Researcher: This site on an Actinomycetota DUF1579 domain-containing protein mixes aromatic rings with acidic and basic side chains, so a nanobody must cover oily surface without stranding charges.

The target sequence is: MIRVRRPAALKRLEAFIGEWTLEATFSGAEPGRAVFEWMIDGQYLLERSTLPGAPTSVAIVSVDPSGKSYTEHYFDSRGVARVYRMTFANGDWTLLRDSPDFTPLDFWQRYRGRFSRDGKVINGAWETSADGSRWEHDFNLTYTKLDRP

The starting nanobody is: DVQLVESGGGLVHPGGSLRLSCAASGRTSIVNAYGWFRQAPGKDREFVAAIRWRSGSTYYADSVQGRFTISRDNDKNSVYLQMNSLKPEDTAVYYCAAGFFNFDYDLDVSYNYWGRGTQVTVSS

Predicted structure:
């Protein structure tokens, strides 16, 4: 199999690197935390997340064979595993689950987030759908980047 | 915060019917889904049924499919469980729960708010 890796697609993920607070519709005064870091010699993006009211989770992002999109593998403390189609371009970050993965496809899921111009805030929301055509708001999820010493 | 209060439990004969109600109050606009769970003595709590609030889409455990119906009343902020063709193995404390579908509708850890439960007993 011959595939061309696109270093630019990996470099674009640098926008995620660092520590972020998480705030969701269901969260109280205590924010969550997400840490994005490179793994396996910079070939994958790792997210570790905690958020009061939600399962603790880990996600791993890889560049798709085309070099134009990404795949996210998600795992959480409930034992749930998911696979999302991911896009990230021009400050728009999307995650879409529209096909069977580690679990039956009982409902569709998507996240749509927008980076602020300075890259310090991701404003977004999760949505679900029973049929892939009518989407319901599930909850807001906002990432706010922490200053690093 | 969301408060949930169940009612409508009781004693019924096998083959009978019962309707459970769950009244939601408080900041109900922050949740998008409601579910019913049950726990029999000595057993783990298990999923029964769930409903998406806005669309009304419903989901059922295999053991109750075709016998139980979950429904909603938007005006009363209430969720119902119509239980028909009841069997002795349906005996349990039934709990109303509220939360979000993104975490999964059939896992109790995915629900943030819970009622105190109502007893259903199916016995001759």
């Amino acid at each position: 199999m011959i595939r061309v890796r696109r270093p630019a697609a990996l470099k674009r993920l640098e926008a995620f690197i660092g520590e972020w607070t998480l705030e969701a519709t269901f969260s109280g005064a205590e924010p969550g935390r997400a840490v994005f870091e490179w793994m396996i010699d910079g070939q994958y993006l790792l997210e570790r997340s905690t958020l009061p009211g939600a399962p603790t989770s880990v996600a791993i992002v890889s560049v798709d064979p085309s070099g134009k999109s990404y795949t996210e593998h998600y795992f959480d403390s409930r034992g749930v595993a998911r696979v999302y189609r991911m896009t990230f371009a021009n400050g728009d970050w999307t995650l879409l689950r529209d096909s069977p993965d580690f679990t039956p496809l009982d409902f569709w899921q998507r996240y749509r987030g927008r980076f602020s111009r300075d890259g310090k805030v991701i404003n977004g929301a999760w949505e679900t759908s029973a049929d892939g055509s009518r989407w319901e708001h599930d909850f807001n999820l906002t990432y706010t980047k922490l200053d690093r010493p | 915060d969301v408060q949930l209060v169940e009612s409508g439990g009781g004693l019924v004969h096998p083959g009978g019917s019962l309707r459970l109600s769950c009244a939601a109050s408080g900041r109900t606009s922050i949740v998008n889904a409601y579910g019913w769970f049950r726990q029999a003595p000595g057993k783990d709590r298990e999923f029964v049924a769930a409903i998406r609030w806005r669309s009304g889409s419903t989901y059922y455990a295999d053991s109750v499919q075709g016998r139980f119906t979950i429904s909603r009343d938007n005006d009363k902020n209430s969720v119902y469980l119509q239980m028909n063709s009841l069997k002795p193995e349906d005996t349990a404390v039934y709990y109303c729960a509220a939360g979000f579908f993104n975490f999964d509708y059939d896992l109790d850890v995915s629900y943030n708010y819970w009622g105190r439960g109502t007893q259903v007993t199916v016995s001759s």

Modeller: All structures and outcomes here are predictions, untested by experiment. Numbering is sequential along each chain, with no antibody scheme.

Researcher: What do the binder's CDR3 mutations N102D and Y105W do together?

Modeller: They are predicted to diminish binding sharply, leaving no reliable pose. Originally, N102 hydrogen-bonds to target Q109 and D138, while Y105 bonds to target D106 and rests against F107. A new acid near D138 or the missing hydroxyl could be responsible.

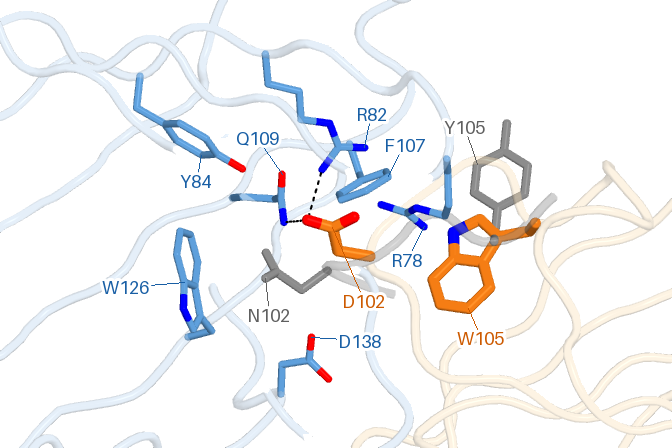
N102D and Y105W near target Q109, D138 and F107, with old side chains gray, new ones orange and target residues blue. The close-ups each come from a single predicted structure, whose polar contacts are dashed; the text goes by what most predictions agree on, which may be fewer bonds.

Researcher: And S55G, in CDR2?

Modeller: It scores far below the starting design, our incumbent, and has no dependable placement. S55 bonds to target E136 through its backbone, which glycine retains, so contacts don't explain this. Added loop flexibility might.

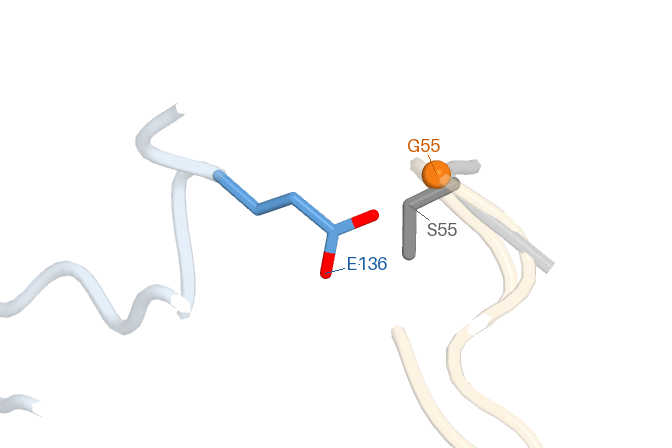
S55G laid onto the earlier pose, with target E136.

Researcher: What about F103Y with D104E, in CDR3?

Modeller: The pair is computed to be strongly unfavorable, with no trustworthy pose. F103 normally lies against target F26, A54, P55 and F139, while D104 forms salt bridges with target R78 and R82. Either could be disturbed.

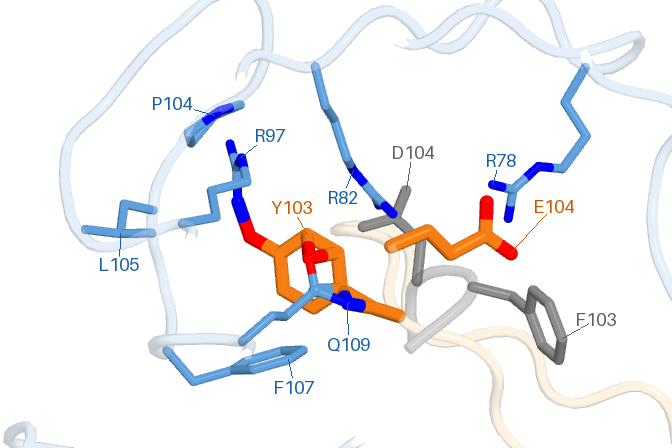
F103Y and D104E with target R78, R82 and F107.

Researcher: Suppose F103Y accompanies F100W instead?

Modeller: That candidate also falls far below the incumbent, without a settled pose. F100 ordinarily touches target F26, D138 and F139. Enlarging both rings may crowd this patch, though neither mutation is isolated.

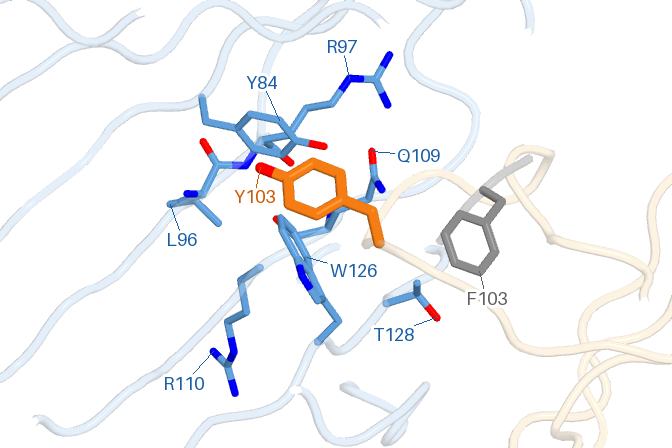
F103Y laid onto the earlier pose, with target Y84, Q109 and W126.

Researcher: And D104E alone?

Modeller: It is predicted to diminish binding greatly, again leaving placement uncertain. Glutamate keeps the charge but reaches farther, suggesting that pairing with target R78 and R82 depends on geometry too.

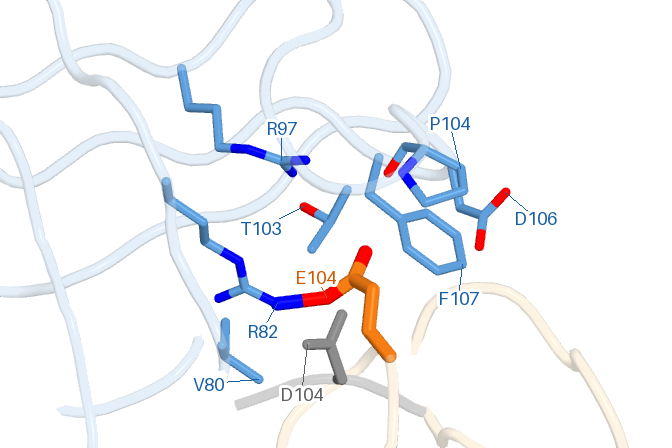
D104E with target V80, R82 and R97.

Researcher: How does Y113F, in CDR3, fare?

Modeller: It scores about level with the incumbent, which stays. Y113 only grazes target F26, and phenylalanine makes no lasting contact. The pose shifts, with binder F101 gaining target F26 and A54 while binder I30 and N32 lose contacts. The hydroxyl seems dispensable.

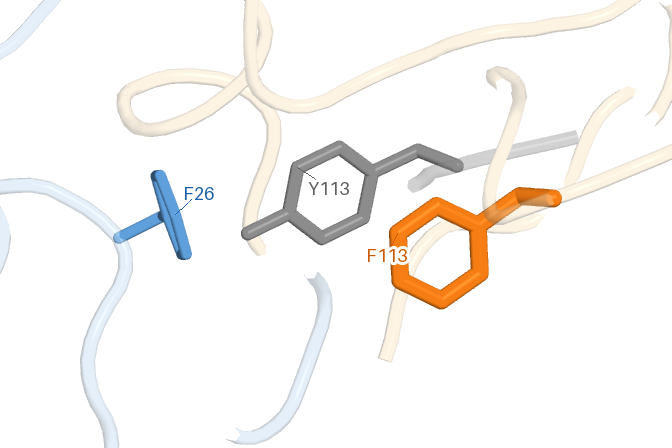
Y113F with target F26.

Researcher: What about S110Q, in the same loop?

Modeller: This is computed to be highly unfavorable, and no convincing pose emerges. Serine hydrogen-bonds to target R78. Glutamine can make such bonds too, but may be too long here.

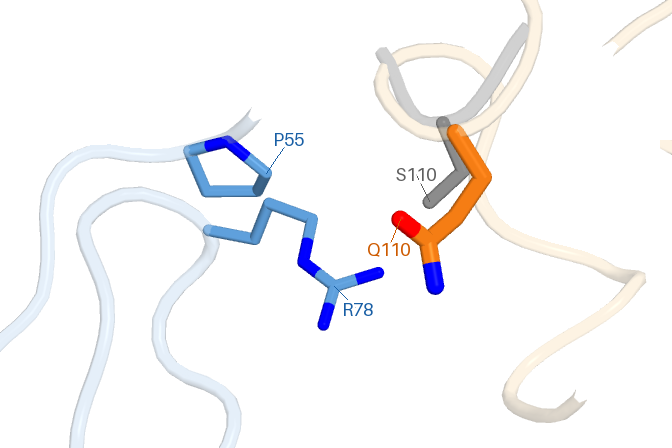
S110Q laid onto the earlier pose, with target P55 and R78.

Researcher: And Y105D?

Modeller: It scores far below the incumbent and cannot be placed reliably. Aspartate removes the ring that lies against target D106 and F107, and would probably repel D106, tyrosine's hydrogen-bond partner.

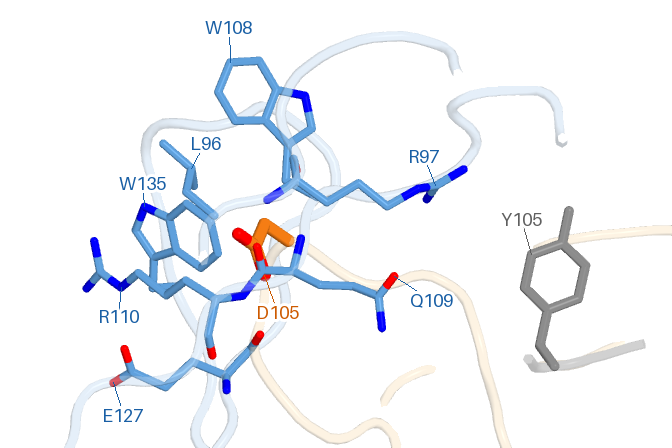
Y105D laid onto the earlier pose, with target R97, W108 and Q109.

Researcher: What does N102F do?

Modeller: It is predicted to boost binding and becomes the incumbent. Position 102 keeps its backbone bond to target D138 but gives up the Q109 bonds and its packing around W126. The pose shifts: binder F103 now lies against target F107, Q109 and W126, binder F101 occupies the F26 patch, and binder R52 gains bonds to the target backbone. The benefit plausibly comes from this rearrangement, which seats a ring in asparagine's former surroundings.

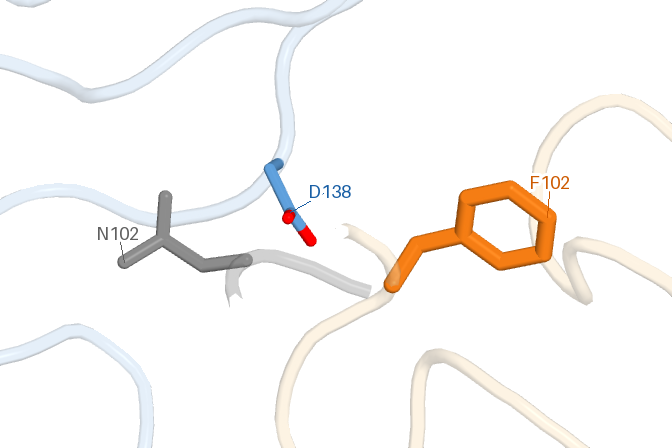
N102F with target D138, the old binder laid onto the new pose.

Researcher: On that background, what about D104N?

Modeller: It scores below the incumbent. Asparagine still touches target R78 and hydrogen-bonds to R78 and R82, but the salt bridges disappear. Since its shape is similar, charge probably matters alongside length.

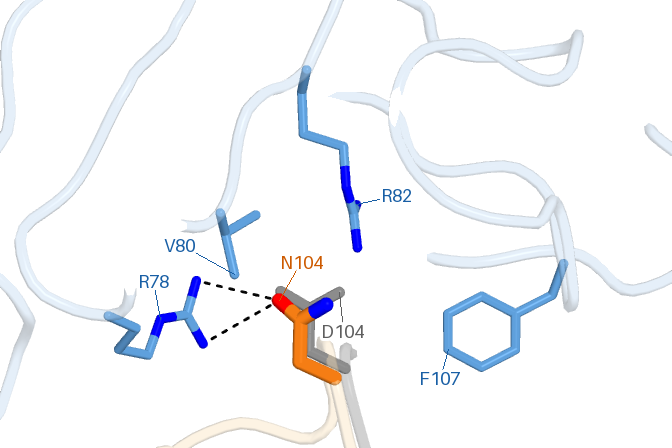
D104N with target R78, V80, R82 and F107.

Researcher: And R52Y in CDR2, with F103W?

Modeller: The combination is computed to be unfavorable. Y52 preserves bonds to target T128 and the H137 backbone but loses the salt bridge and backbone bond to E136. W103 keeps target Q109, W126 and F139 while losing F107 and T128. Either mutation could account for the decline.

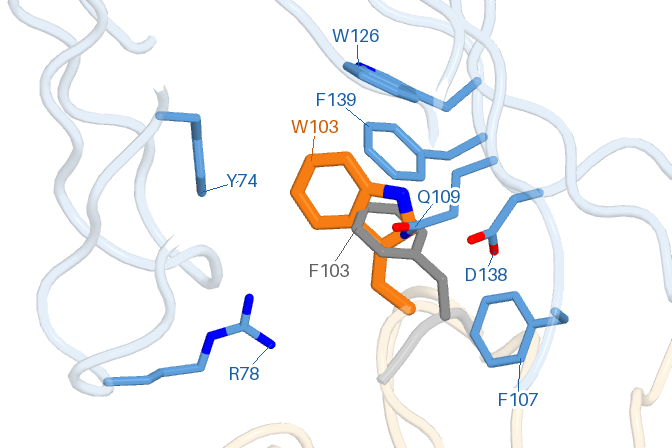
F103W with target F107, Q109, W126 and F139.

Researcher: What about D104S with S110A?

Modeller: Together they are predicted to diminish binding severely, with no credible pose. They remove the carboxylate and hydroxyl that engage target R78, along with the salt bridge to R82. That suggests the arginines need polar partners, without separating the mutations' effects.

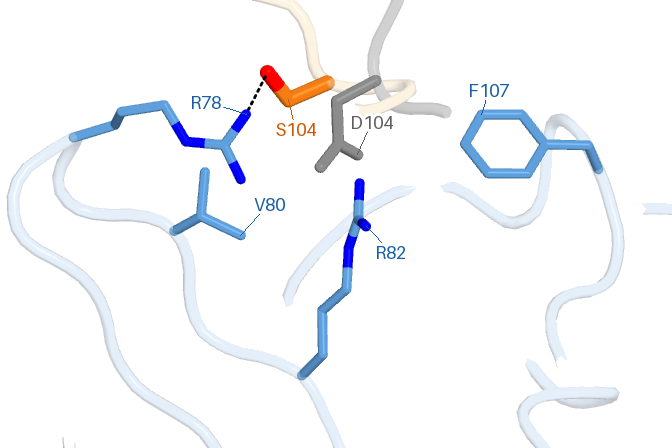
D104S with target R78, V80, R82 and F107.

Researcher: How does F101Y, in CDR3, compare?

Modeller: It scores above the incumbent and replaces it. The ring stays against target F26 and F139, loses A54 and P55, and gains a hydrogen bond to R78. Binder F103 also gains a backbone bond to target Q109. A hydroxyl seems to suit this border between aromatic and charged residues.

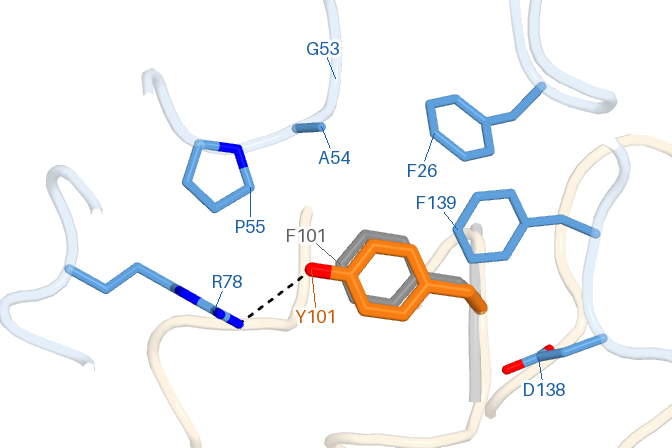
F101Y with target F26, A54, P55, R78 and F139.

Researcher: And R52S together with Y101S?

Modeller: The pair is computed to be favorable, so both carry forward. S52 has no persistent target contact, surrendering arginine's bonds and its E136 salt bridge. S101 leaves target F26 and R78, keeps F139 and hydrogen-bonds to D138. Binder Y59 now engages target D106, and binder S55 rests on E136, although binder F103 loses backbone bonds. Smaller side chains may let the loops settle differently, but neither mutation can be credited alone.

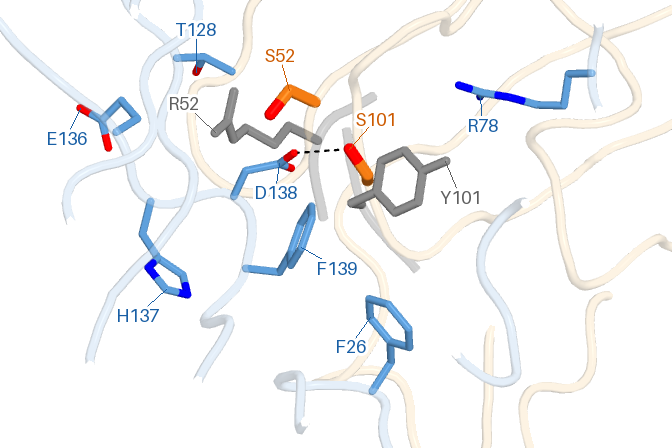
Y101S and R52S with target F26, E136, D138 and F139.

Researcher: What happens with S101I?

Modeller: The candidate scores far below the incumbent. Isoleucine touches target F26 and F139 but forfeits the D138 bond, and binder Y59 loses target D106, despite new bonds elsewhere. As in the tyrosine-phenylalanine comparison, position 101 appears to benefit from a hydroxyl.

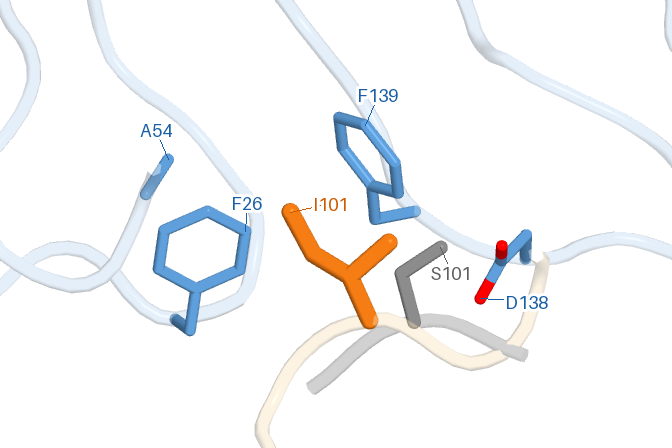
S101I with target F26, A54, D138 and F139.

Researcher: And Y105L?

Modeller: A large drop in binding is predicted. Leucine gives up target D106 and F107 and touches the target's own L105 instead, while binder Y59 also loses D106. Tyrosine's combination of ring and hydroxyl probably holds this loop as a purely oily side chain cannot.

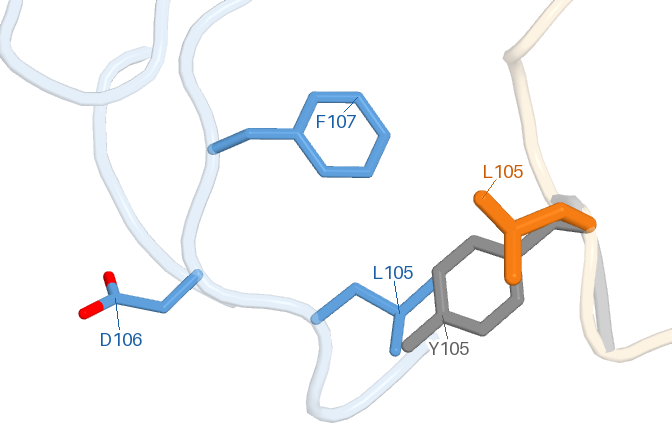
Binder Y105L with target L105, D106 and F107.

Researcher: Which design is best overall?

Modeller: The one carrying R52S, F101S and N102F. It scores far above the start, and its interface is modelled with confidence.

Its sequence is: DVQLVESGGGLVHPGGSLRLSCAASGRTSIVNAYGWFRQAPGKDREFVAAISWRSGSTYYADSVQGRFTISRDNDKNSVYLQMNSLKPEDTAVYYCAAGFSFFDYDLDVSYNYWGRGTQVTVSS

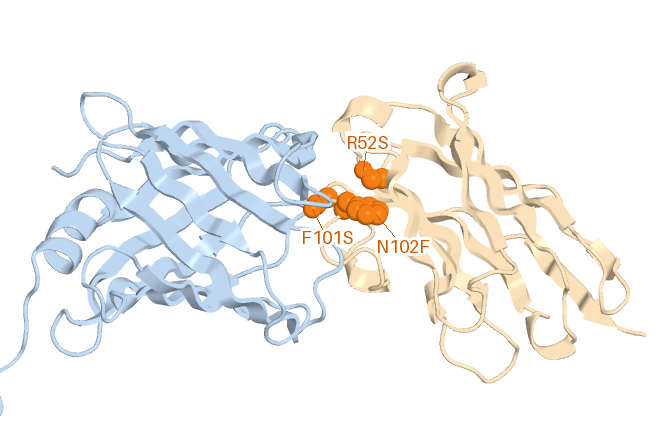
The final complex, with the target pale blue, the binder pale orange and side chains that differ from the start as orange spheres.

Researcher: So what does this target want from a binder?

Modeller: The predictions favor a CDR3 that combines rings with well-placed polar groups. Binder F100 covers target F26, F102 meets F107, and F103 spreads across F107, Q109 and W126, although the preferences at 100 and 103 are never isolated. Tyrosine suits 105, engaging target D106 and F107 alongside binder Y59. The target's arginines favor a short acid at 104 and serine at 110. Position 101 does best with a hydroxyl, here serine bonding to target D138, accompanied by serine at 52.

The predictions argue against lengthening or neutralizing D104, glutamine at 110, glycine at 55, isoleucine at 101, and leucine or aspartate at 105.